A glutamine on one of the target's helices stood out at this site, lying within reach of the starting nanobody's CDR2 loop and flanked by aromatic residues and lysines. The target was the organic solvent tolerance ABC transporter substrate-binding protein from Desulfobacterales, or possibly one domain of it. All structures and outcomes were computed predictions, and none was measured.

Target sequence: MITKWLGLSLVLMLVGMTTLVHGTPPMETLQKPMNEIVSILKDPQYREKDKKEVQREELWKIIRGIFDFREMSKRSLARNWKRFNSGQRDRFTDVFSTLLGNIYLNKVQGEYHDERVVYLGEAIIKDKKAIVKTEIVRENGKIPMNYHLRLHGKKWKIYDVIIEGVGLVKNYRTQFKKILRKVSPDQLIERLKKKNEAQKKKTAQQ

Starting nanobody (VHH): QVQLVESGGGLVQPGRSLRLSCAASGYFFFFFNMAWYRQAPGKQRELVASIMFDFTISYADSVKGRFTISRDNGKNTVYLQMNSLKPEDTAVYYCNVFGYTYWGQGTQVTVSS

Numbering ran sequentially along each chain, without an antibody scheme, making that glutamine Gln175. Every substitution was made in the binder and compared with the working design, the best obtained up to that point.

## Step 1: Tyr27Phe and Phe30Leu

In CDR1, Tyr27 lay against target Lys107, Arg138 and Ile143 and hydrogen-bonded to Glu111 and, through its backbone, Glu164. Phe30 touched target Ile103 and Lys107. Per the model, binding fell sharply after the paired substitution, which was discarded. The variant could not be placed reliably on the target, so contacts offered no explanation and neither change could be singled out.

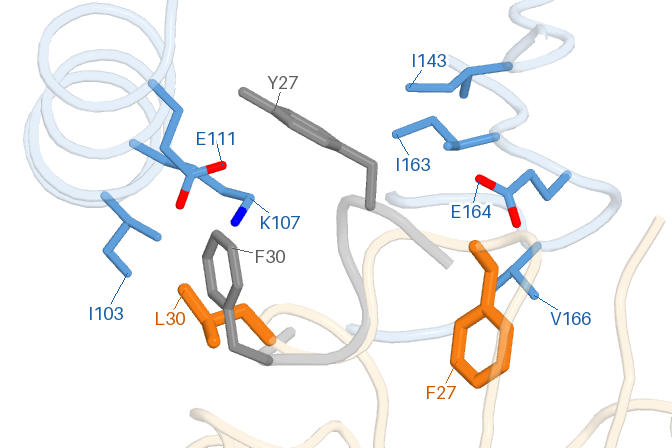
Tyr27Phe and Phe30Leu overlaid on the earlier pose near target Ile103, Lys107 and Glu111, with old side chains gray, new ones orange and target residues blue. The close-ups each come from a single predicted structure, whose polar contacts are dashed; some don't hold up in repeat predictions, and the text doesn't count them.

## Step 2: Phe28Leu

Phe28 in CDR1 rested on Ile163, in a target strand. The Phe28Leu variant was predicted to bind less strongly and was set aside. Leucine still reached Ile163, but hydrogen bonds to target Asn171 and Gln175 disappeared elsewhere. The larger ring may have held the loop in a better position.

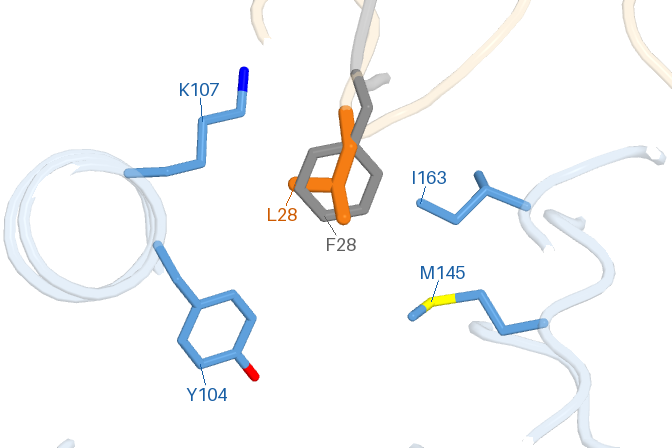
Phe28Leu near target Tyr104, Met145 and Ile163.

## Step 3: Gly99Arg

Gly99 in CDR3 formed a backbone hydrogen bond with target Lys170. Carrying Gly99Arg, the modelled complex appeared far less stable, and glycine was retained. No dependable pose emerged. A long, positive side chain beside a lysine could have caused crowding or repulsion, or the loop may have needed glycine's flexibility.

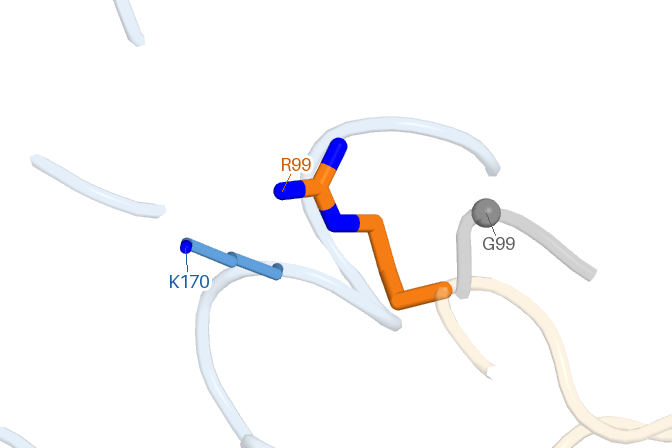
Gly99Arg beside target Lys170.

## Step 4: Met52His

Met52 in CDR2 leaned against target Gln175. Met52His was predicted to reduce affinity and was not kept. Histidine hydrogen-bonded to Gln175, but binder Asp54 lost its own bond to that residue, and binder Ser50 its bond to target Lys178. A rigid ring probably fitted less easily than flexible methionine.

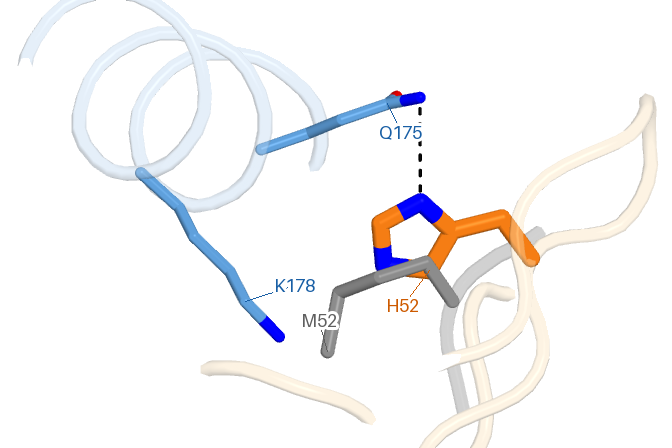
Met52His with target Gln175 and Lys178.

## Step 5: Phe31Ala and Phe53Asn

Phe31 in CDR1 touched target Tyr104 and made a backbone hydrogen bond to Asn171, while Phe53 in CDR2 contacted target Tyr172 and Gln175. The computed consequence for complex formation was negligible, and the working design stood. Ala31 preserved both interactions, and Asn53 exchanged packing for a hydrogen bond to Tyr172. Either both rings were dispensable in this pose or the effects cancelled.

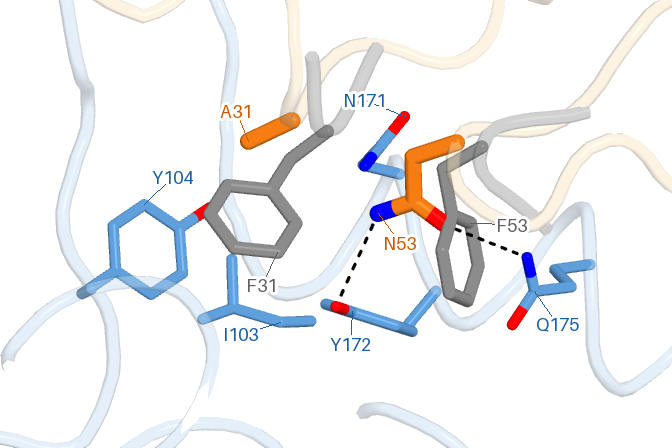
Phe31Ala and Phe53Asn near target Tyr104, Asn171, Tyr172 and Gln175.

## Step 6: Thr56Leu

Thr56 in CDR2 only grazed target Gln175. Thr56Leu yielded a binder predicted to grip far more firmly, and it became the working design. Leucine settled against target Ile179, Arg191 and Leu192, and its backbone bonded to Gln175. In CDR1, Phe28 gained target Ile136 and Phe32 gained Ile163 and Leu168, although some hydrogen bonds were lost. Covering a hydrophobic helical patch that threonine had not reached probably seated the whole binder better.

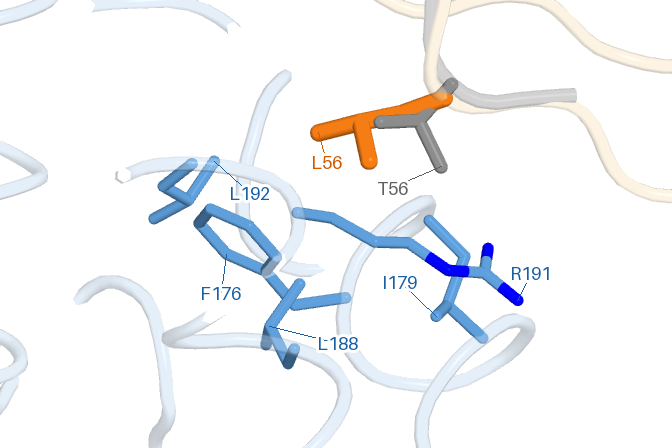
Thr56Leu among target Ile179, Leu188, Arg191 and Leu192, with the earlier binder overlaid on the new pose.

## Step 7: Phe31Ala and Ser58Asn

Phe31 now contacted target Ile103, Tyr104 and Leu168, and Ser58 in CDR2 touched target Lys178. Modelled binding rose with the two substitutions, and both were carried forward. Ala31 kept Tyr104 and formed a backbone bond to target Tyr172, while binder Phe28 and Phe30 also reached Tyr104. Asn58 added a hydrogen bond to target Lys182. Relief of crowding in CDR1 and the longer polar side chain were both plausible causes, but were not separated.

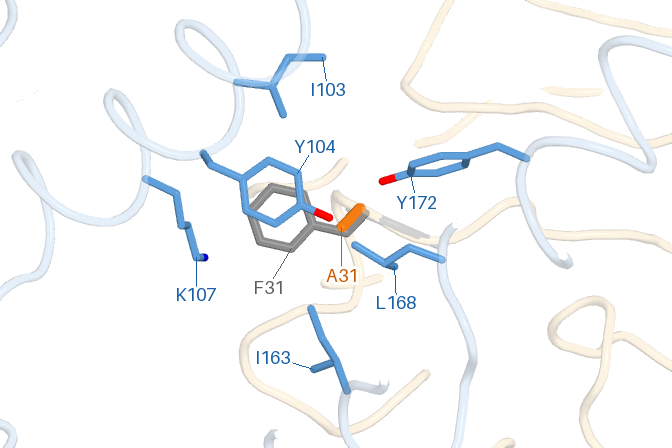
Phe31Ala near target Ile103, Tyr104, Leu168 and Tyr172.

## Step 8: Ser50Pro

Ser50 in CDR2 hydrogen-bonded to target Gln175 through both backbone and side chain. The Ser50Pro variant seemed, in the prediction, to bind far less strongly, and was dropped. Proline merely touched Gln175, and binder Leu56 slipped off target Leu192. Lacking a hydroxyl and a backbone NH, proline could not reproduce serine's bonding and may also have distorted the chain.

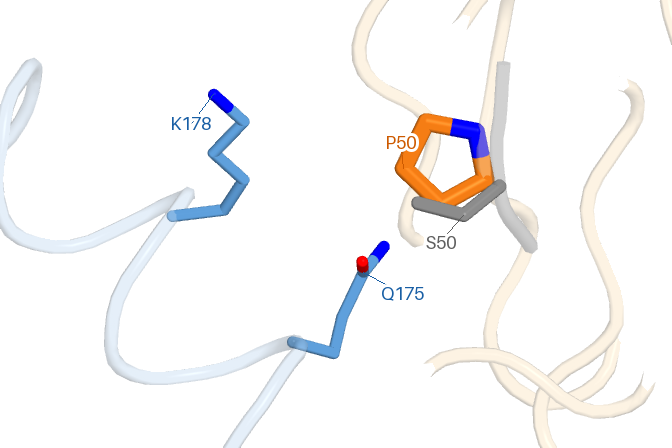
Ser50Pro beside target Gln175 and Lys178.

## Step 9: Ser50Asp

The same serine, with its bonds to target Gln175, was next replaced by aspartate. The predicted complex appeared less stable, so serine stayed. Asp50 bonded to Gln175 and formed a salt bridge with target Lys178, but the backbone bond vanished and CDR1 lost contacts with target Tyr104, Leu168 and Asn171. The ion pair apparently did not repay the disturbance caused by a larger, charged group.

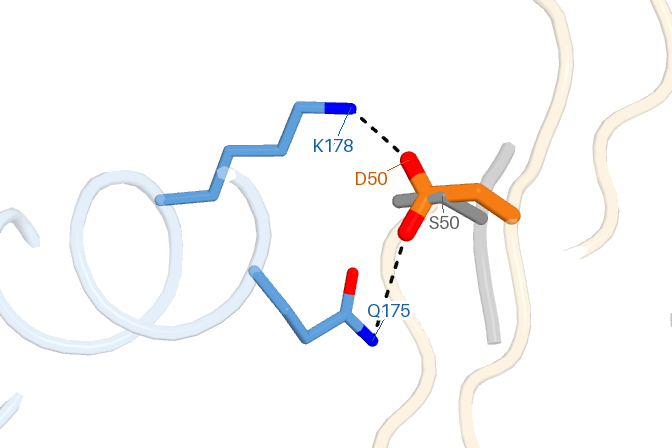
Ser50Asp beside target Gln175 and Lys178.

## Step 10: Asn33Ala

Asn33 in CDR1 hydrogen-bonded to target Asn171 and Thr174 and pressed against Gln175. Asn33Ala was predicted to enhance affinity and joined the working design. Alanine kept only the backbone bond to Asn171. Elsewhere, binder Phe98 reached target Gln175, Tyr100 reached Lys170, and framework Asp61 paired with Lys182. The smaller residue may have let the surfaces close together without burying a polar amide.

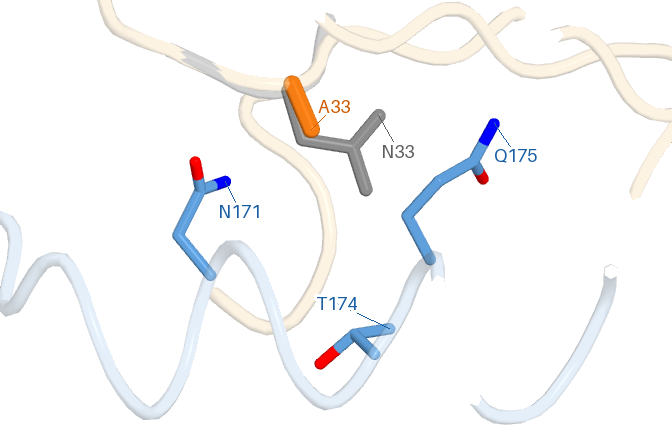
Asn33Ala facing target Asn171, Thr174 and Gln175.

## Step 11: Tyr59His

Tyr59 in CDR2 engaged target Lys182 through its backbone alone. The substitution made essentially no difference to computed complex formation and was not adopted. Histidine kept the same bond, suggesting that the side chain contributed little to the interface.

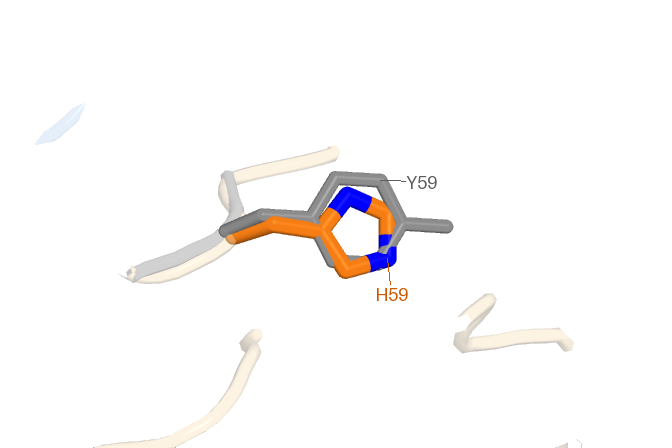
Tyr59His, with no target residue close enough to be drawn.

## Step 12: Leu56Tyr

Leu56 lay on target Ile179, Arg191 and Leu192, with its backbone bonded to Gln175. Leu56Tyr gave a binder expected to grip less firmly, and leucine remained. Tyrosine preserved these contacts and added packing and a hydrogen bond at target Leu188. However, binder Ser50 lost its backbone bond to Gln175, Met52 left target Phe96, and Asn58 stopped packing on Lys178. The bulkier ring probably displaced the rest of CDR2.

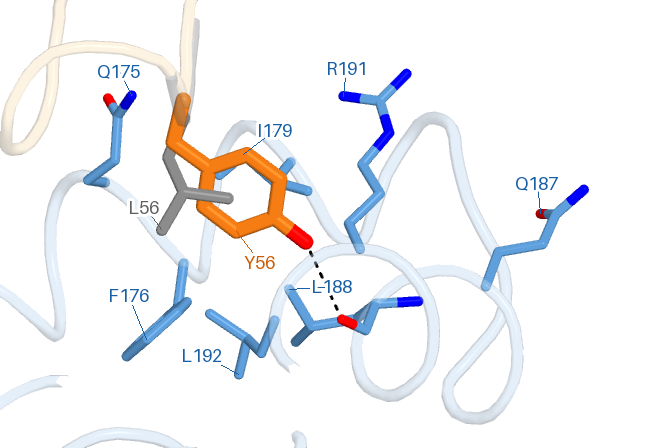
Leu56Tyr among target Ile179, Leu188, Arg191 and Leu192.

## Step 13: Phe30Leu and Met52Tyr

Phe30 touched target Ile103, Tyr104 and Lys107, and Met52 now nestled among target Phe96, Tyr172, Gln175 and Phe176. According to the model, binding dropped steeply, and neither change was kept. Leu30 retained only Ile103, while Tyr52 lost Phe96 and Phe176. The binder's Asp61 salt bridge to target Lys182 broke, and binder Lys64 approached that like charge. A poorly fitting ring at position 52 would have agreed with step 4, though its share was not isolated.

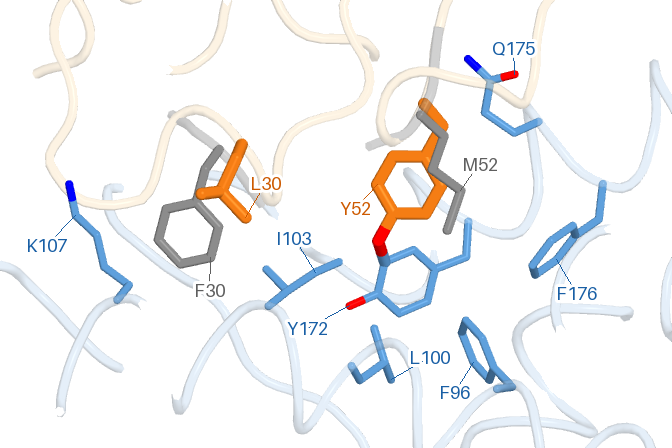
Phe30Leu and Met52Tyr near target Phe96, Ile103, Tyr172 and Phe176.

## Step 14: Ala33Lys and Tyr100Phe

Ala33 made a backbone bond to target Asn171. Tyr100 in CDR3 covered target Val166, Lys170 and Asn171 and hydrogen-bonded to the Gly167 backbone. The double variant was predicted to bind less strongly and was rejected. Lys33 added contacts with target Thr174 and Gln175, whereas Phe100 kept only Val166. Renewed bulk at position 33 was a plausible cause given step 10, but the missing hydroxyl could not be excluded.

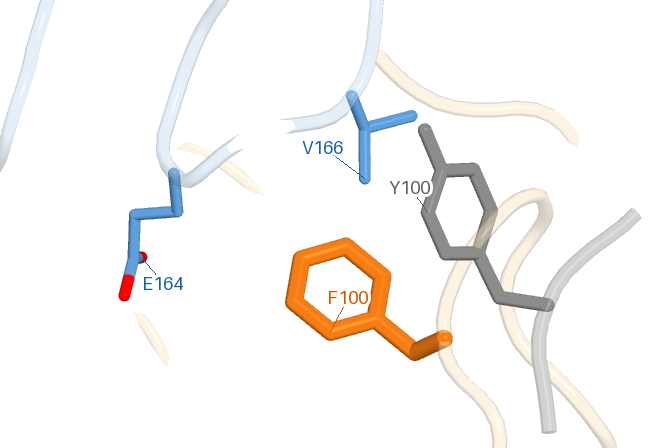
Tyr100Phe near target Glu164 and Val166, with the earlier binder overlaid on the new pose.

## Step 15: Tyr27Ser and Tyr100Asn

Tyr27 rested on target Lys107, Glu111, Arg138 and Ile143, and Tyr100 still covered the region around target Val166. With both replaced, the modelled complex appeared about as stable, and the working design was unchanged. Ser27 kept Ile143 and bonded to target Arg138 and Glu164, while Asn100 only skimmed Gly165 and Val166. Neither ring seemed essential here, although serine's new bonds may have offset some loss.

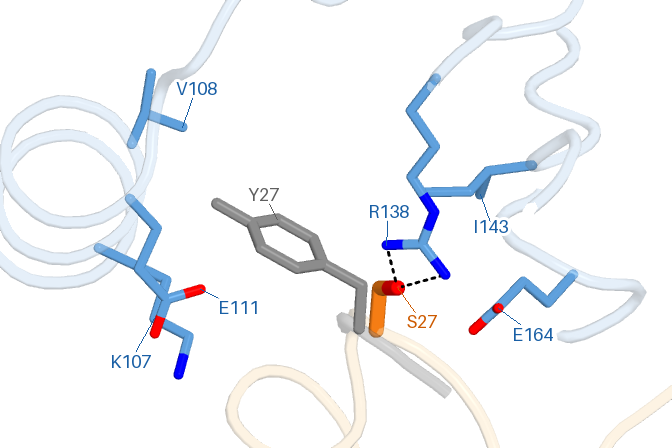
Tyr27Ser near target Glu111, Arg138, Ile143 and Glu164.

## Step 16: Phe30Val

Phe30 spanned target Ile103, Tyr104 and Lys107. Phe30Val was predicted to preserve affinity and was not taken forward. Valine touched only Ile103, but binder Phe28 picked up Tyr104 and Lys107, perhaps compensating. This tolerance suggested that losing the ring at position 30 did not alone explain steps 1 and 13.

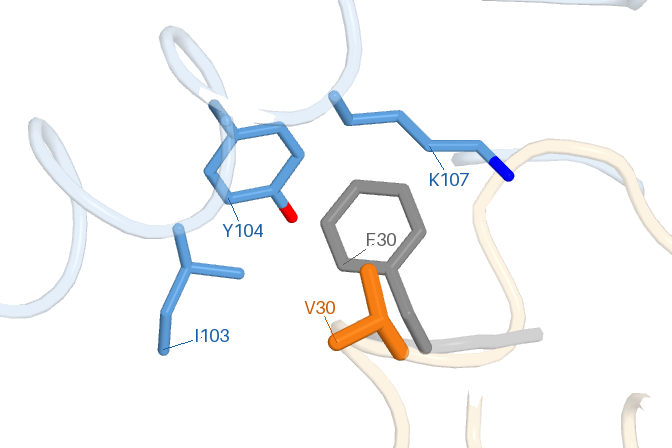
Phe30Val beside target Ile103, Tyr104 and Lys107.

## Step 17: Asp54Ser and Tyr100Ser

Asp54 in CDR2 formed a salt bridge with target Lys195, and Tyr100 contacted target Val166, Gly167, Lys170 and Asn171. Computed complex formation was about the same after both substitutions, and the original residues stayed. Neither serine held a persistent contact with the target. The salt bridge and the tyrosine therefore appeared dispensable, which made Ala33Lys the likelier cause in step 14.

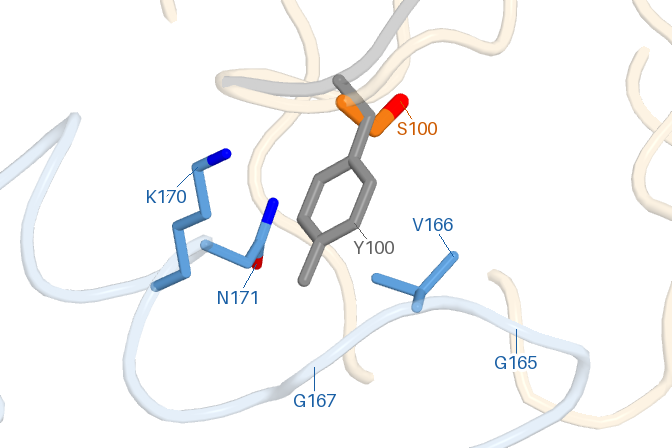
Tyr100Ser near target Val166, Gly167, Lys170 and Asn171.

## Step 18: Phe53Gly

Phe53 by now sat against target Leu99, Leu100, Ile103 and Tyr172. Phe53Gly produced a binder predicted to hold the target less firmly, and it was discarded. Glycine made no lasting contact, and neighboring binder Met52 lost target Phe96. The likely cost was an uncovered hydrophobic patch, perhaps with a looser loop. Asparagine had been tolerated in step 5, but alongside Phe31Ala and before the ring occupied this patch.

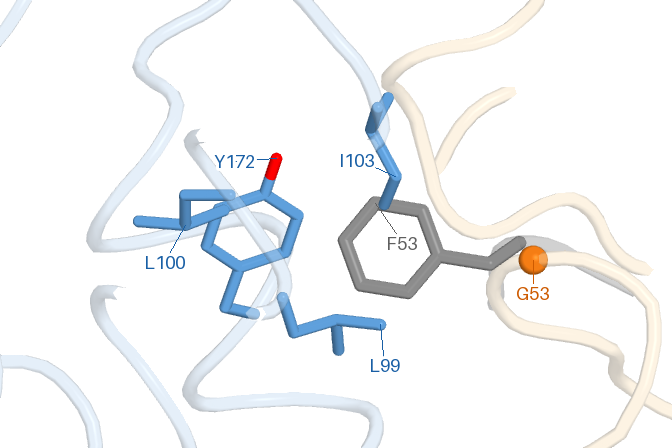
Phe53Gly facing target Leu99, Leu100, Ile103 and Tyr172.

## The resulting design and the target's preferences

The best design was that of step 10, carrying Phe31Ala, Asn33Ala, Thr56Leu and Ser58Asn. It was predicted to bind far better than the starting nanobody, with a confidently modelled interface.

Final sequence: QVQLVESGGGLVQPGRSLRLSCAASGYFFFAFAMAWYRQAPGKQRELVASIMFDFLINYADSVKGRFTISRDNGKNTVYLQMNSLKPEDTAVYYCNVFGYTYWGQGTQVTVSS

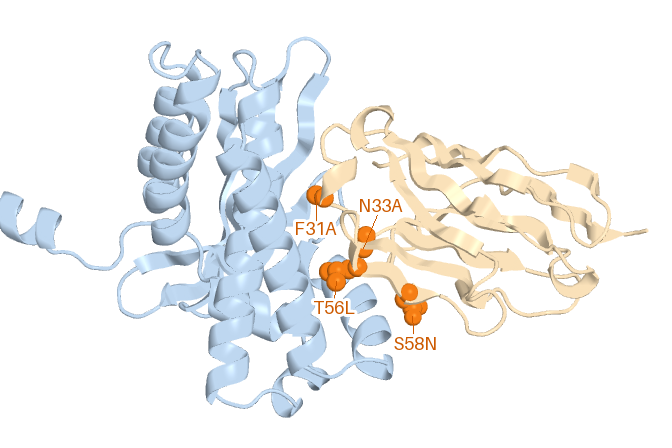
The final complex, with the target pale blue, the binder pale orange and side chains differing from the start shown as orange spheres.

The predictions favored a well-fitted, largely hydrophobic CDR2 against the target's helices. Leucine at binder position 56 suited the patch at target Ile179, Arg191 and Leu192 better than threonine or tyrosine. Flexible Met52 fitted beside target Phe96 and Phe176, Phe53 covered Leu99, Leu100 and Ile103, and small, neutral Ser50 bonded to Gln175. Outside CDR2, the predictions favored Phe28 against the target's strands, alanine at position 33 and glycine at 99. Ala31 and Asn58 were favored as a pair.

Binder positions 27, 30, 54, 59 and 100 accepted some substitutions in the improved design, several only tested in pairs. The predictions disfavored proline or aspartate at 50, rings at 52, glycine at 53, arginine at 99 and probably bulk at 33. Added hydrogen bonds or salt bridges tended not to help when they came at the expense of the neighboring residues' fit.